A binder for the alkylhydroperoxidase of Pseudomonadota faces a surface where nonpolar side chains lie among charged ones and stretches of exposed backbone. Covering the nonpolar groups is favorable, but any polar group stripped of water along the way needs a new partner.

The target sequence is: MTLTPRFAPFKLVPDVTKAMLAVEAALGETGIEHGVGELVRLRASQINGCAVCIFMHVQDARQHGETDLRIQMLDAWRESPLYSDRERAALAWTESLTHVSKTRASDADYELVKSQFNETEIAALTVIVGMINAWNRLQIAARAVHGAPAPAVAA

The starting design, a helical minibinder of 69 residues, is: DEEEELEKEIRKEFRGIYPHLYMIYNEFLNLGDEEEGEEFIEEILEDIKDTDIPDSFLDALVKQLKKYQ

Co-folded model of the target and the binder:
Amino acid sequence: MTLTPRFAPFKLVPDVTKAMLAVEAALGETGIEHGVGELVRLRASQINGCAVCIFMHVQDARQHGETDLRIQMLDAWRESPLYSDRERAALAWTESLTHVSKTRASDADYELVKSQFNETEIAALTVIVGMINAWNRLQIAARAVHGAPAPAVAA
Amino acid sequence: DEEEELEKEIRKEFRGIYPHLYMIYNEFLNLGDEEEGEEFIEEILEDIKDTDIPDSFLDALVKQLKKYQ
């Protein structure tokens, strides 16, 4: 079986791509801890099933000190004491916004994120979730393949 | 050791955008357009940083992005 990309959005709309990356650069300046941001990005990517995004955010998280156990347990974060109150609030907000058509970013989810983040941080976190969902959608729609040697093609 | 320290410094410099740089570069690799991908990454970074990126730093960044191939 050969995994083949469908189309190449970044090359096809380069100015849009630049704008998306500029948003990411600005988000890096907002004060959301890198580790929190990577958990958020990984969790959203898991929910959406974006292989490229999971591939890269797992490696980035590990490079910045995240443990394999916390990565492996992330899907079940609600039932695990491995995550801080601040991380749990960010993760709940991530799931709420990734499923926004169902959750409508409920009052309960908002009260939880507000208990751990100030309004500026909530705005940044909300954009982080929106942006990772956009990256997920681009990669999935394009059938992007993460870095691995191309498999041998049987004739 | 020195290569590992440079990689760490690159990840610090581009901390907020590094995974997204990979996603962009990886698309070009999937197309077989490696050289064009390097040029695209350089152009984006120069626009965002509003300055030229030293060639040695760009080369090290591209090498690091290729590690995930």
């Amino acid at each position: 079986m050969t995994l083949t990309p469908r189309f190449a959005p970044f090359k096809l709309v380069p100015d849009v791509t630049k704008a998306m990356l500029a948003v990411e650069a600005a988000l890096g300046e907002t004060g959301i801890e890198h580790g929190v941001g990577e958990l958020v990005r990984l969790r959203a990517s898991q929910i959406n099933g974006c292989a490229v995004c999971i591939f890269m955010h797992v490696q980035d998280a590990r490079q910045h000190g995240e443990t394999d156990l916390r990565i492996q347990m992330l899907d079940a974060w609600r039932e695990s004491p491995l995550y801080s109150d601040r991380e749990r609030a960010a993760l709940a907000w991530t799931e709420s916004l990734t499923h926004v058509s169902k959750t409508r970013a409920s009052d309960a989810d908002y009260e939880l994120v507000k208990s751990q983040f100030n309004e500026t941080e909530i705005a940044a976190l909300t954009v982080i979730v929106g942006m990772i969902n956009a990256w997920n959608r681009l990669q999935i729609a394009a059938r992007a393949v993460h870095g691995a040697p191309a498999p041998a093609v049987a004739a | 050791d020195e290569e590992e320290e440079l990689e760490k410094e690159i990840r610090k410099e581009f901390r907020g955008i590094y995974p997204h740089l990979y996603m962009i570069y990886n698309e070009f690799l999937n197309l077989g357009d490696e050289e064009e991908g390097e040029e695209f990454i350089e152009e984006i970074l120069e626009d965002i940083k509003d300055t030229d990126i030293p060639d040695s730093f760009l080369d090290a960044l591209v090498k690091q992005l290729k590690k995930y191939q």

All structures and changes in binding described here are computed, not measured. Each trial alters the template, meaning the best design so far. Mutated residues belong to the binder, and the residues they touch belong to the target.

Trial 1 puts aspartate in place of Glu43 and tyrosine in place of Asp47, both on helix 2 and salt-bridged to target Lys18. Predicted binding is about the same, and the template stays. Asp43 hardly reaches the lysine, while Tyr47 lies against it, perhaps making up for the lost bridges.

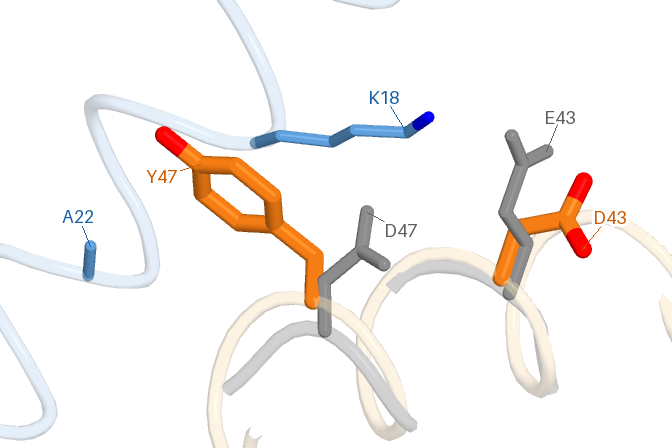
Asp43 and Tyr47 near target Lys18, with old side chains gray, new ones orange and target residues blue. Each close-up shows one of several predicted models, with close polar atoms joined by dashes; the text follows the consensus of the predictions, so the two can differ.

Trial 2 puts phenylalanine in place of His20, leucine in place of Met23, valine in place of Ile24 and glutamate in place of Asp33. On helix 1, His20 hydrogen-bonds to target Glu24 and Trp135, Met23 touches Cys53, and Ile24 meets Phe10, Thr17 and Leu21. Loop residue Asp33 pairs with Lys11. The variant is expected to be a stronger binder and becomes the template. All three new helix residues touch Trp135, Phe20 adds Arg41 and His57, Leu23 reaches Val52, and Glu33 keeps the salt bridge. Better nonpolar packing may explain the gain, though no mutation is isolated.

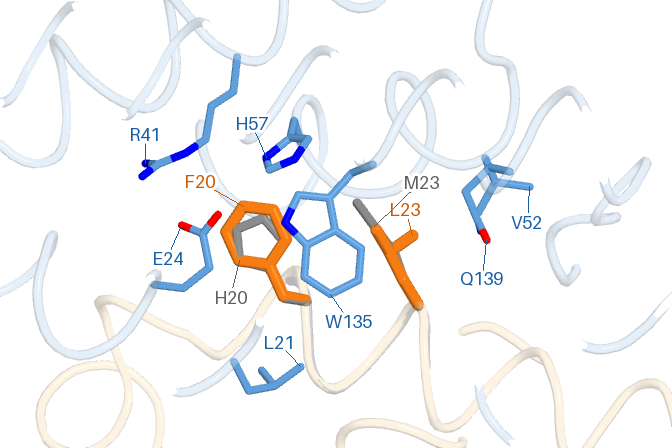
Phe20 and Leu23 among target Arg41, Val52, His57 and Trp135.

Trial 3 tests phenylalanine in place of Glu27, which hydrogen-bonds to the backbone of target Phe10 and Lys11, and tyrosine in place of Ile48, which rests on Leu21 and Ala25. The pair is expected to hurt greatly. Phe27 spreads over more surface but cannot make those hydrogen bonds, and Tyr48 leaves Leu21. The extra contact apparently fails to repay these losses.

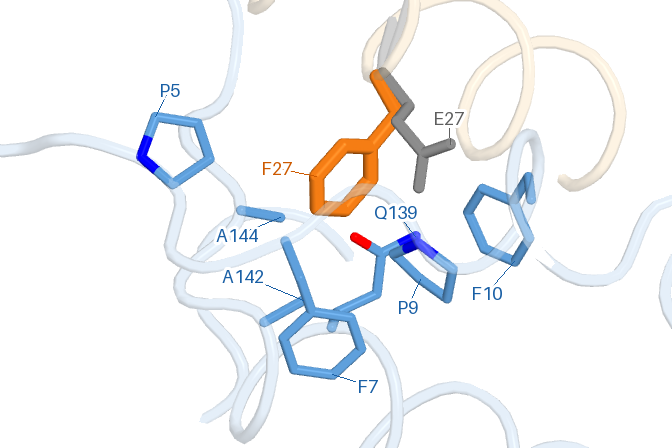
Phenylalanine in place of Glu27, near target Pro9, Phe10 and Gln139.

Trial 4 has leucine in place of Ile17, glutamine in place of both Val24 and Tyr68, and phenylalanine in place of Ile48. The isoleucines share target Leu21 and Ala25, Val24 touches Phe10, Thr17 and Trp135, and Tyr68 on helix 3 covers Phe55, Met56 and Gln59. A much weaker binder is expected. Leu17 keeps the old contacts and Phe48 trades Ala25 for Ala22, but Gln24 retains only Phe10 and Gln68 merely grazes the surface. Lost nonpolar packing is a likely cause.

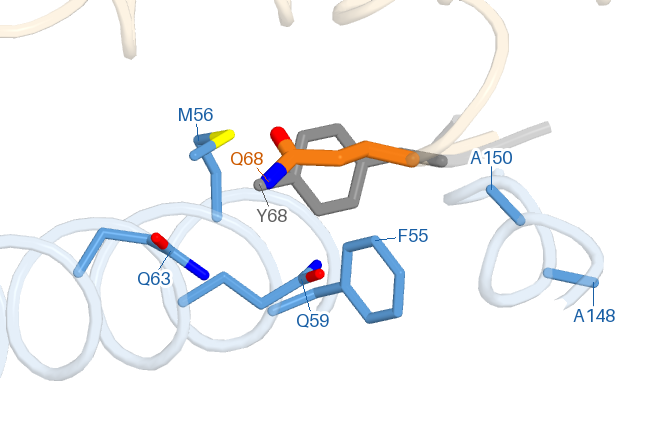
Glutamine in place of Tyr68, near target Phe55, Met56 and Gln59.

Trial 5 puts glutamate in place of Lys8, which has no lasting contact, and proline in place of Gly16, which skims target Glu24 and Gly28. By the model, this design is more likely to bind, and it becomes the template. Glu8 stays free and Pro16 only brushes Gly28 and His34, so their contacts do not explain the gain. Proline may stiffen the backbone in a useful shape.

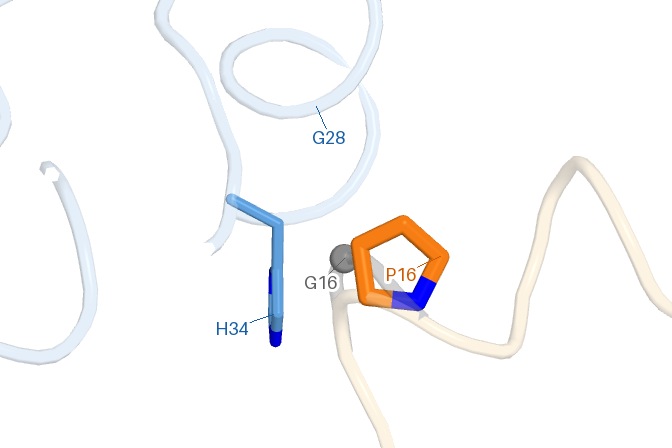
Proline in place of Gly16, near target Gly28 and His34.

Trial 6 tries isoleucine in place of Val24, which sits on target Phe10 and Thr17, and asparagine in place of Gln69, which touches Gly147. The change is expected to hurt. Ile24 reaches target Leu21, binder Ile48 loses Ala22 and Ala25, and Asn69 makes little contact. The extra carbon at position 24 may disturb nearby packing, although Asn69 could also be responsible.

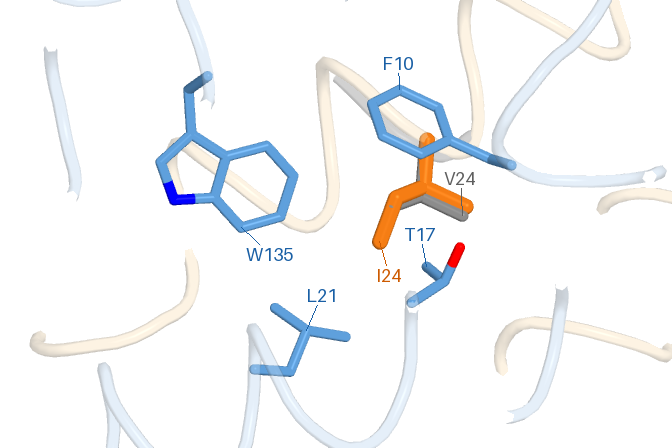
Isoleucine in place of Val24, near target Phe10, Thr17 and Leu21.

Trial 7 combines leucine in place of Arg15, valine in place of Ile17, asparagine in place of Pro19 and methionine in place of Gln69. Arg15 forms a salt bridge with target Asp60, Ile17 touches Glu24 and Ala25, Pro19 lies against Met56, His57 and Asp60, and Gln69 meets Gly147. The model finds binding far less likely. Val17 keeps its partners and Asn19 hydrogen-bonds to Glu38 and Asp60, but the salt bridge disappears and Met69 scarcely touches. The new bonds probably cannot replace the charge pair and proline's rigidity.

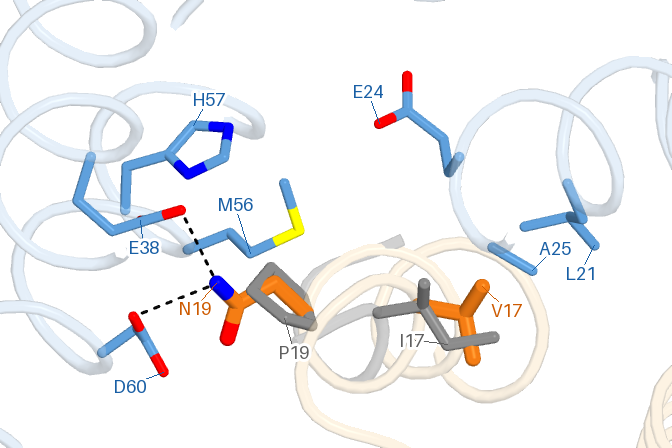
Asn19 and Val17 near target Glu24, Ala25, Glu38 and Asp60.

Trial 8 puts glutamine in place of Arg15, the partner of target Asp60, and arginine in place of Phe20, which sits among Glu24, Arg41, His57 and Trp135. The result is expected to be a far weaker binder. Gln15 turns to His34, and Arg20 hydrogen-bonds to His57 but brings its positive charge close to Arg41. Repulsion and the broken salt bridge may both contribute.

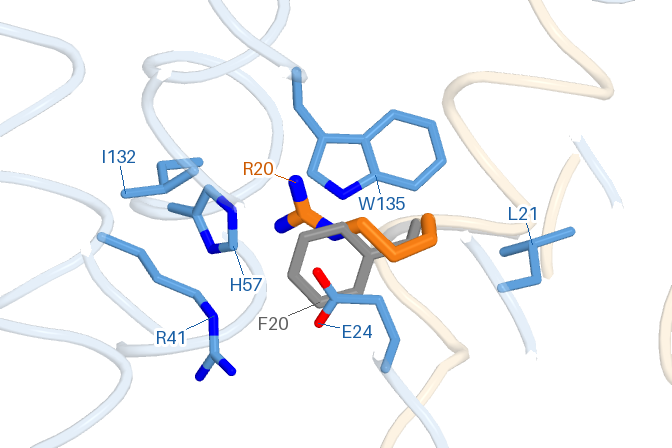
Arginine in place of Phe20, near target Glu24, Arg41 and His57.

Trial 9 has threonine in place of both Pro16 and Asp47, tyrosine in place of Glu27 and glutamine in place of Phe40. The first two only graze the target, whereas Glu27 holds its backbone and Phe40 covers Pro14, Thr17 and Lys18. These mutations are expected to hurt badly. The binder shifts, Tyr27 retains only packing against Phe10, and Gln40 and the threonines touch little or nothing. Losing a polar and a nonpolar anchor together is the probable cause.

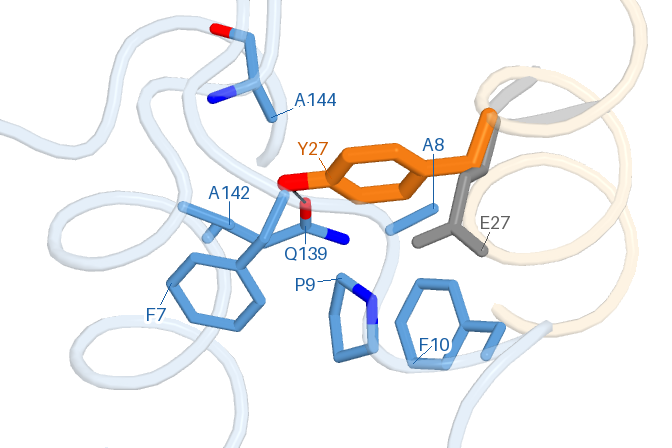
Tyrosine in place of Glu27, near target Ala8, Pro9 and Phe10.

Trial 10 puts valine in place of Leu23, Glu27 and Ile48, and leucine in place of Asn26. Leu23 touches target Val52 and Trp135, Ile48 covers Leu21, Ala22 and Ala25, and Asn26 and Glu27 bond to backbone at Val145 and at Phe10 and Lys11, respectively. Binding is far less likely, by the model. No reliable placement emerges, so new contacts cannot be described. Plausibly, the loss of hydrogen-bonding groups and the shorter nonpolar side chains leave too little grip.

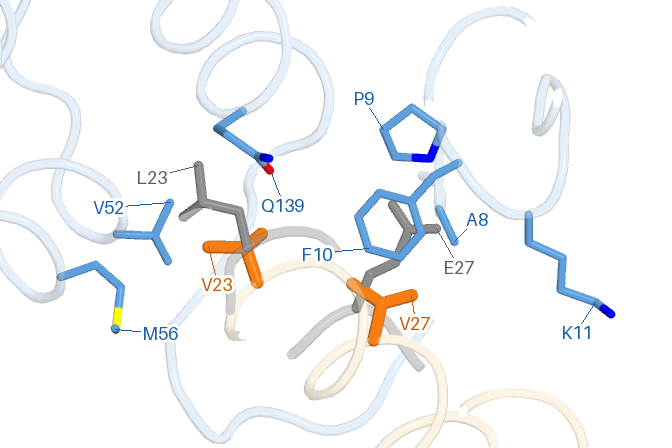
Valine in place of Leu23 and Glu27, with target Phe10, Lys11 and Val52.

Trial 11 tests asparagine in place of Ile17, which touches target Glu24 and Ala25, and glutamine in place of Phe28, which lies along Lys11. The variant is expected to bind much more weakly. Asn17 meets Leu21 and Ala25, while Gln28 nearly loses the lysine. Amides are presumably poor cover for these hydrocarbon surfaces.

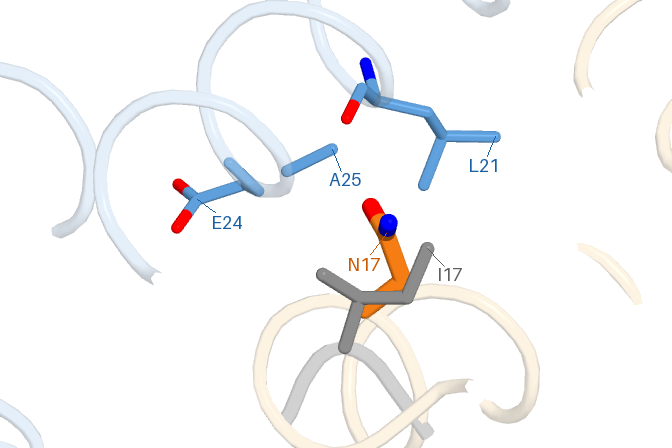
Asparagine in place of Ile17, near target Leu21, Glu24 and Ala25.

Trial 12 puts tyrosine in place of Phe20, beside target Arg41 and Trp135, and glutamine in place of Asp47, which brushes Lys18. A weaker binder is expected. Tyr20 hydrogen-bonds to Arg41 and Gln47 settles against Lys18. These contacts do not explain the loss, though burying a hydroxyl may cost more than its bond returns.

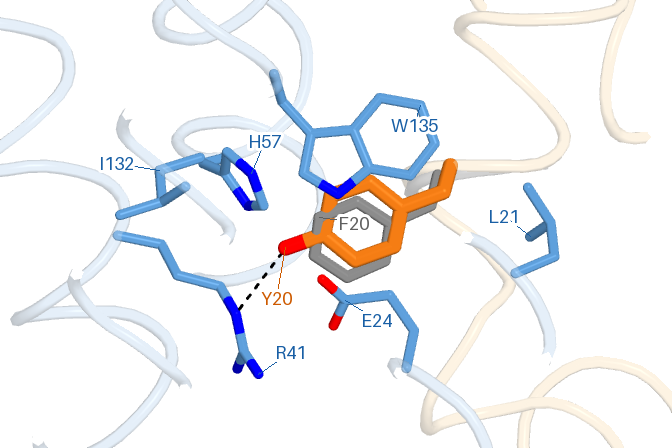
Tyrosine in place of Phe20, near target Arg41, His57 and Trp135.

Trial 13 combines methionine in place of Leu21, tyrosine in place of Leu23, aspartate in place of Glu27 and valine in place of Phe40. The old residues touch, in order, the target's own Leu21, Val52 and Trp135, the backbone of Phe10 and Lys11, and the patch around Pro14. The set is expected to hurt severely. Tyr23 gains broad contact and a hydrogen bond to His57, but Met21 loosens, Asp27 misses Lys11, and Val40 loses touch. Shorter reach at positions 27 and 40 may outweigh the added packing.

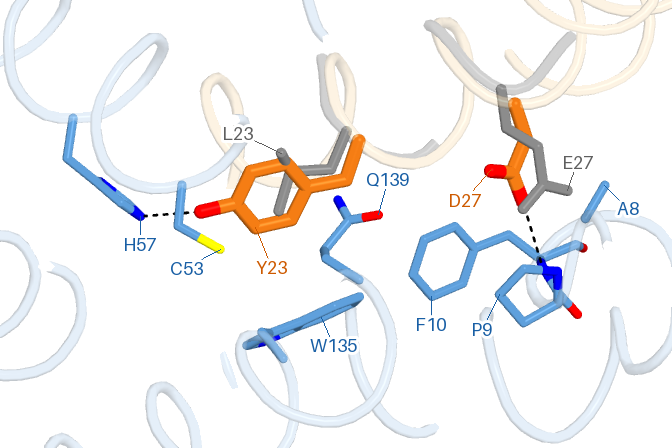
Tyr23 and Asp27 near target Phe10, His57 and Trp135.

Trial 14 restores histidine in place of Phe20 and methionine in place of Leu23, both neighbors of target Trp135. Little change in binding is expected, and the template stands. His20 hydrogen-bonds to Glu24, Met23 touches Cys53 and His57, and both contact Trp135. Either pair seems to serve, which suggests that the gain in trial 2 may owe something to Val24 or Glu33.

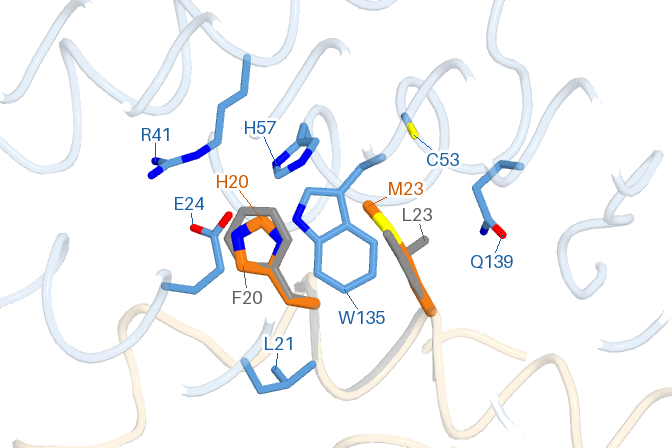
His20 and Met23 near target Glu24, Cys53 and Trp135.

Trial 15 has histidine in place of both Phe20 and Asn30, glutamate in place of Lys49 and methionine in place of Tyr68. Phe20 adjoins target Trp135, Asn30 bonds to the Val145 backbone, Lys49 has no steady partner, and Tyr68 touches Met56, Gln59 and Gln63. By the model, binding is less likely. His30 adds a backbone bond to Gly147 and Glu49 stays free, but His20 makes no hydrogen bond and Met68 keeps only Met56. Since His20 is tolerated in trial 14, losing the tyrosine is a reasonable suspect.

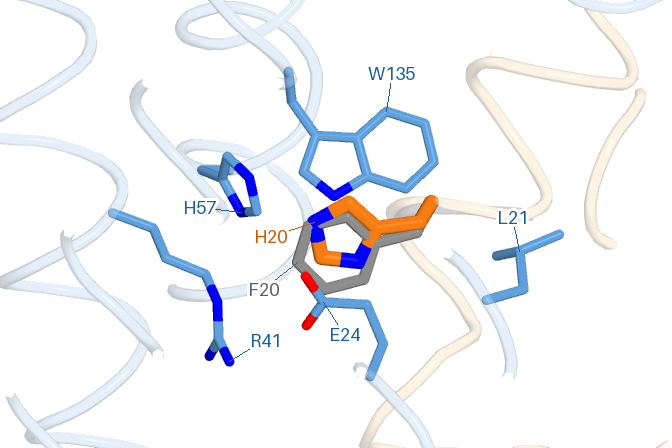
Histidine in place of Phe20, near target Glu24 and Trp135.

Trial 16 puts alanine in place of Arg15, arginine in place of Tyr22, glutamine in place of Glu27 and isoleucine in place of Gln64. Arg15 pairs with target Asp60, Tyr22 covers Phe55 and Met56 and bonds to the Gly147 backbone, Glu27 holds Phe10 and Lys11, and Gln64 skims Gln63. The design is expected to be a far weaker binder. Gln27 preserves the backbone bonds and Ile64 makes no steady contact, but Ala15 loses the salt bridge and Arg22 gives up Phe55 and Gly147 for a bond to Gln59. The losses at positions 15 and 22 offer the simplest explanation.

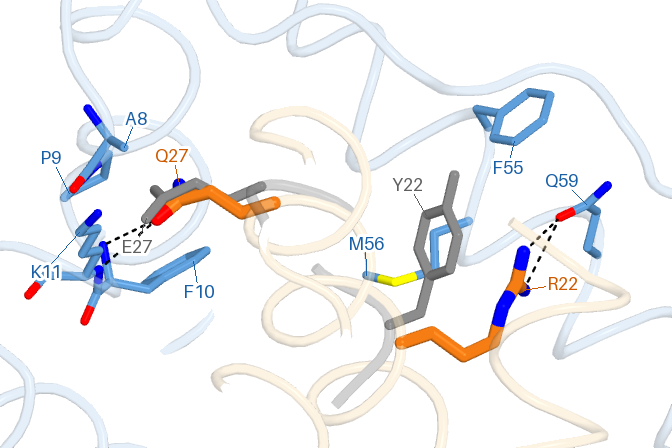
Gln27 and Arg22 near target Phe10, Lys11, Met56 and Gln59.

The best design carries the mutations of trials 2 and 5 (Glu8, Pro16, Phe20, Leu23, Val24 and Glu33) and is expected to be a much stronger binder than the start. Its sequence is: DEEEELEEEIRKEFRPIYPFLYLVYNEFLNLGEEEEGEEFIEEILEDIKDTDIPDSFLDALVKQLKKYQ

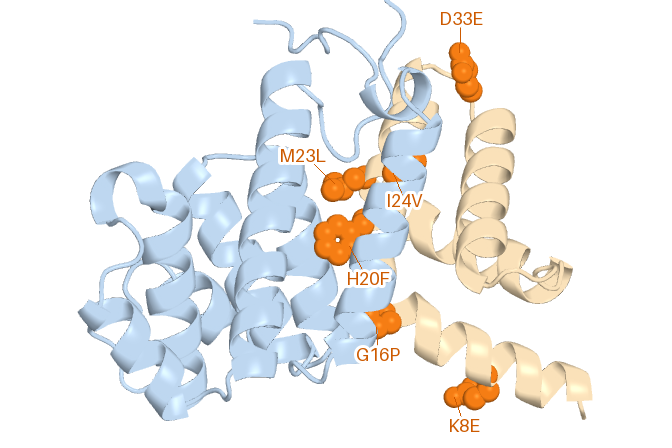
The final complex, target pale blue and binder pale orange, with side chains that differ from the start as orange spheres.

The predictions favor a nonpolar center on helix 1 flanked by polar anchors, although grouped mutations leave each position's role an inference. In the binder's center, they favor Ile17 and Pro19, phenylalanine with leucine or histidine with methionine at positions 20 and 23 against target Trp135, and a compact valine at 24. Around it, they favor Arg15 paired with target Asp60, and Tyr22, Asn26 and Glu27 bonded to the target's backbone. Binder Phe40, Ile48 and Tyr68 add packing from the other helices. The predictions argue against amides at the nonpolar positions, positive charge beside target Arg41, and trading a backbone hydrogen bond for a side chain that merely covers more surface.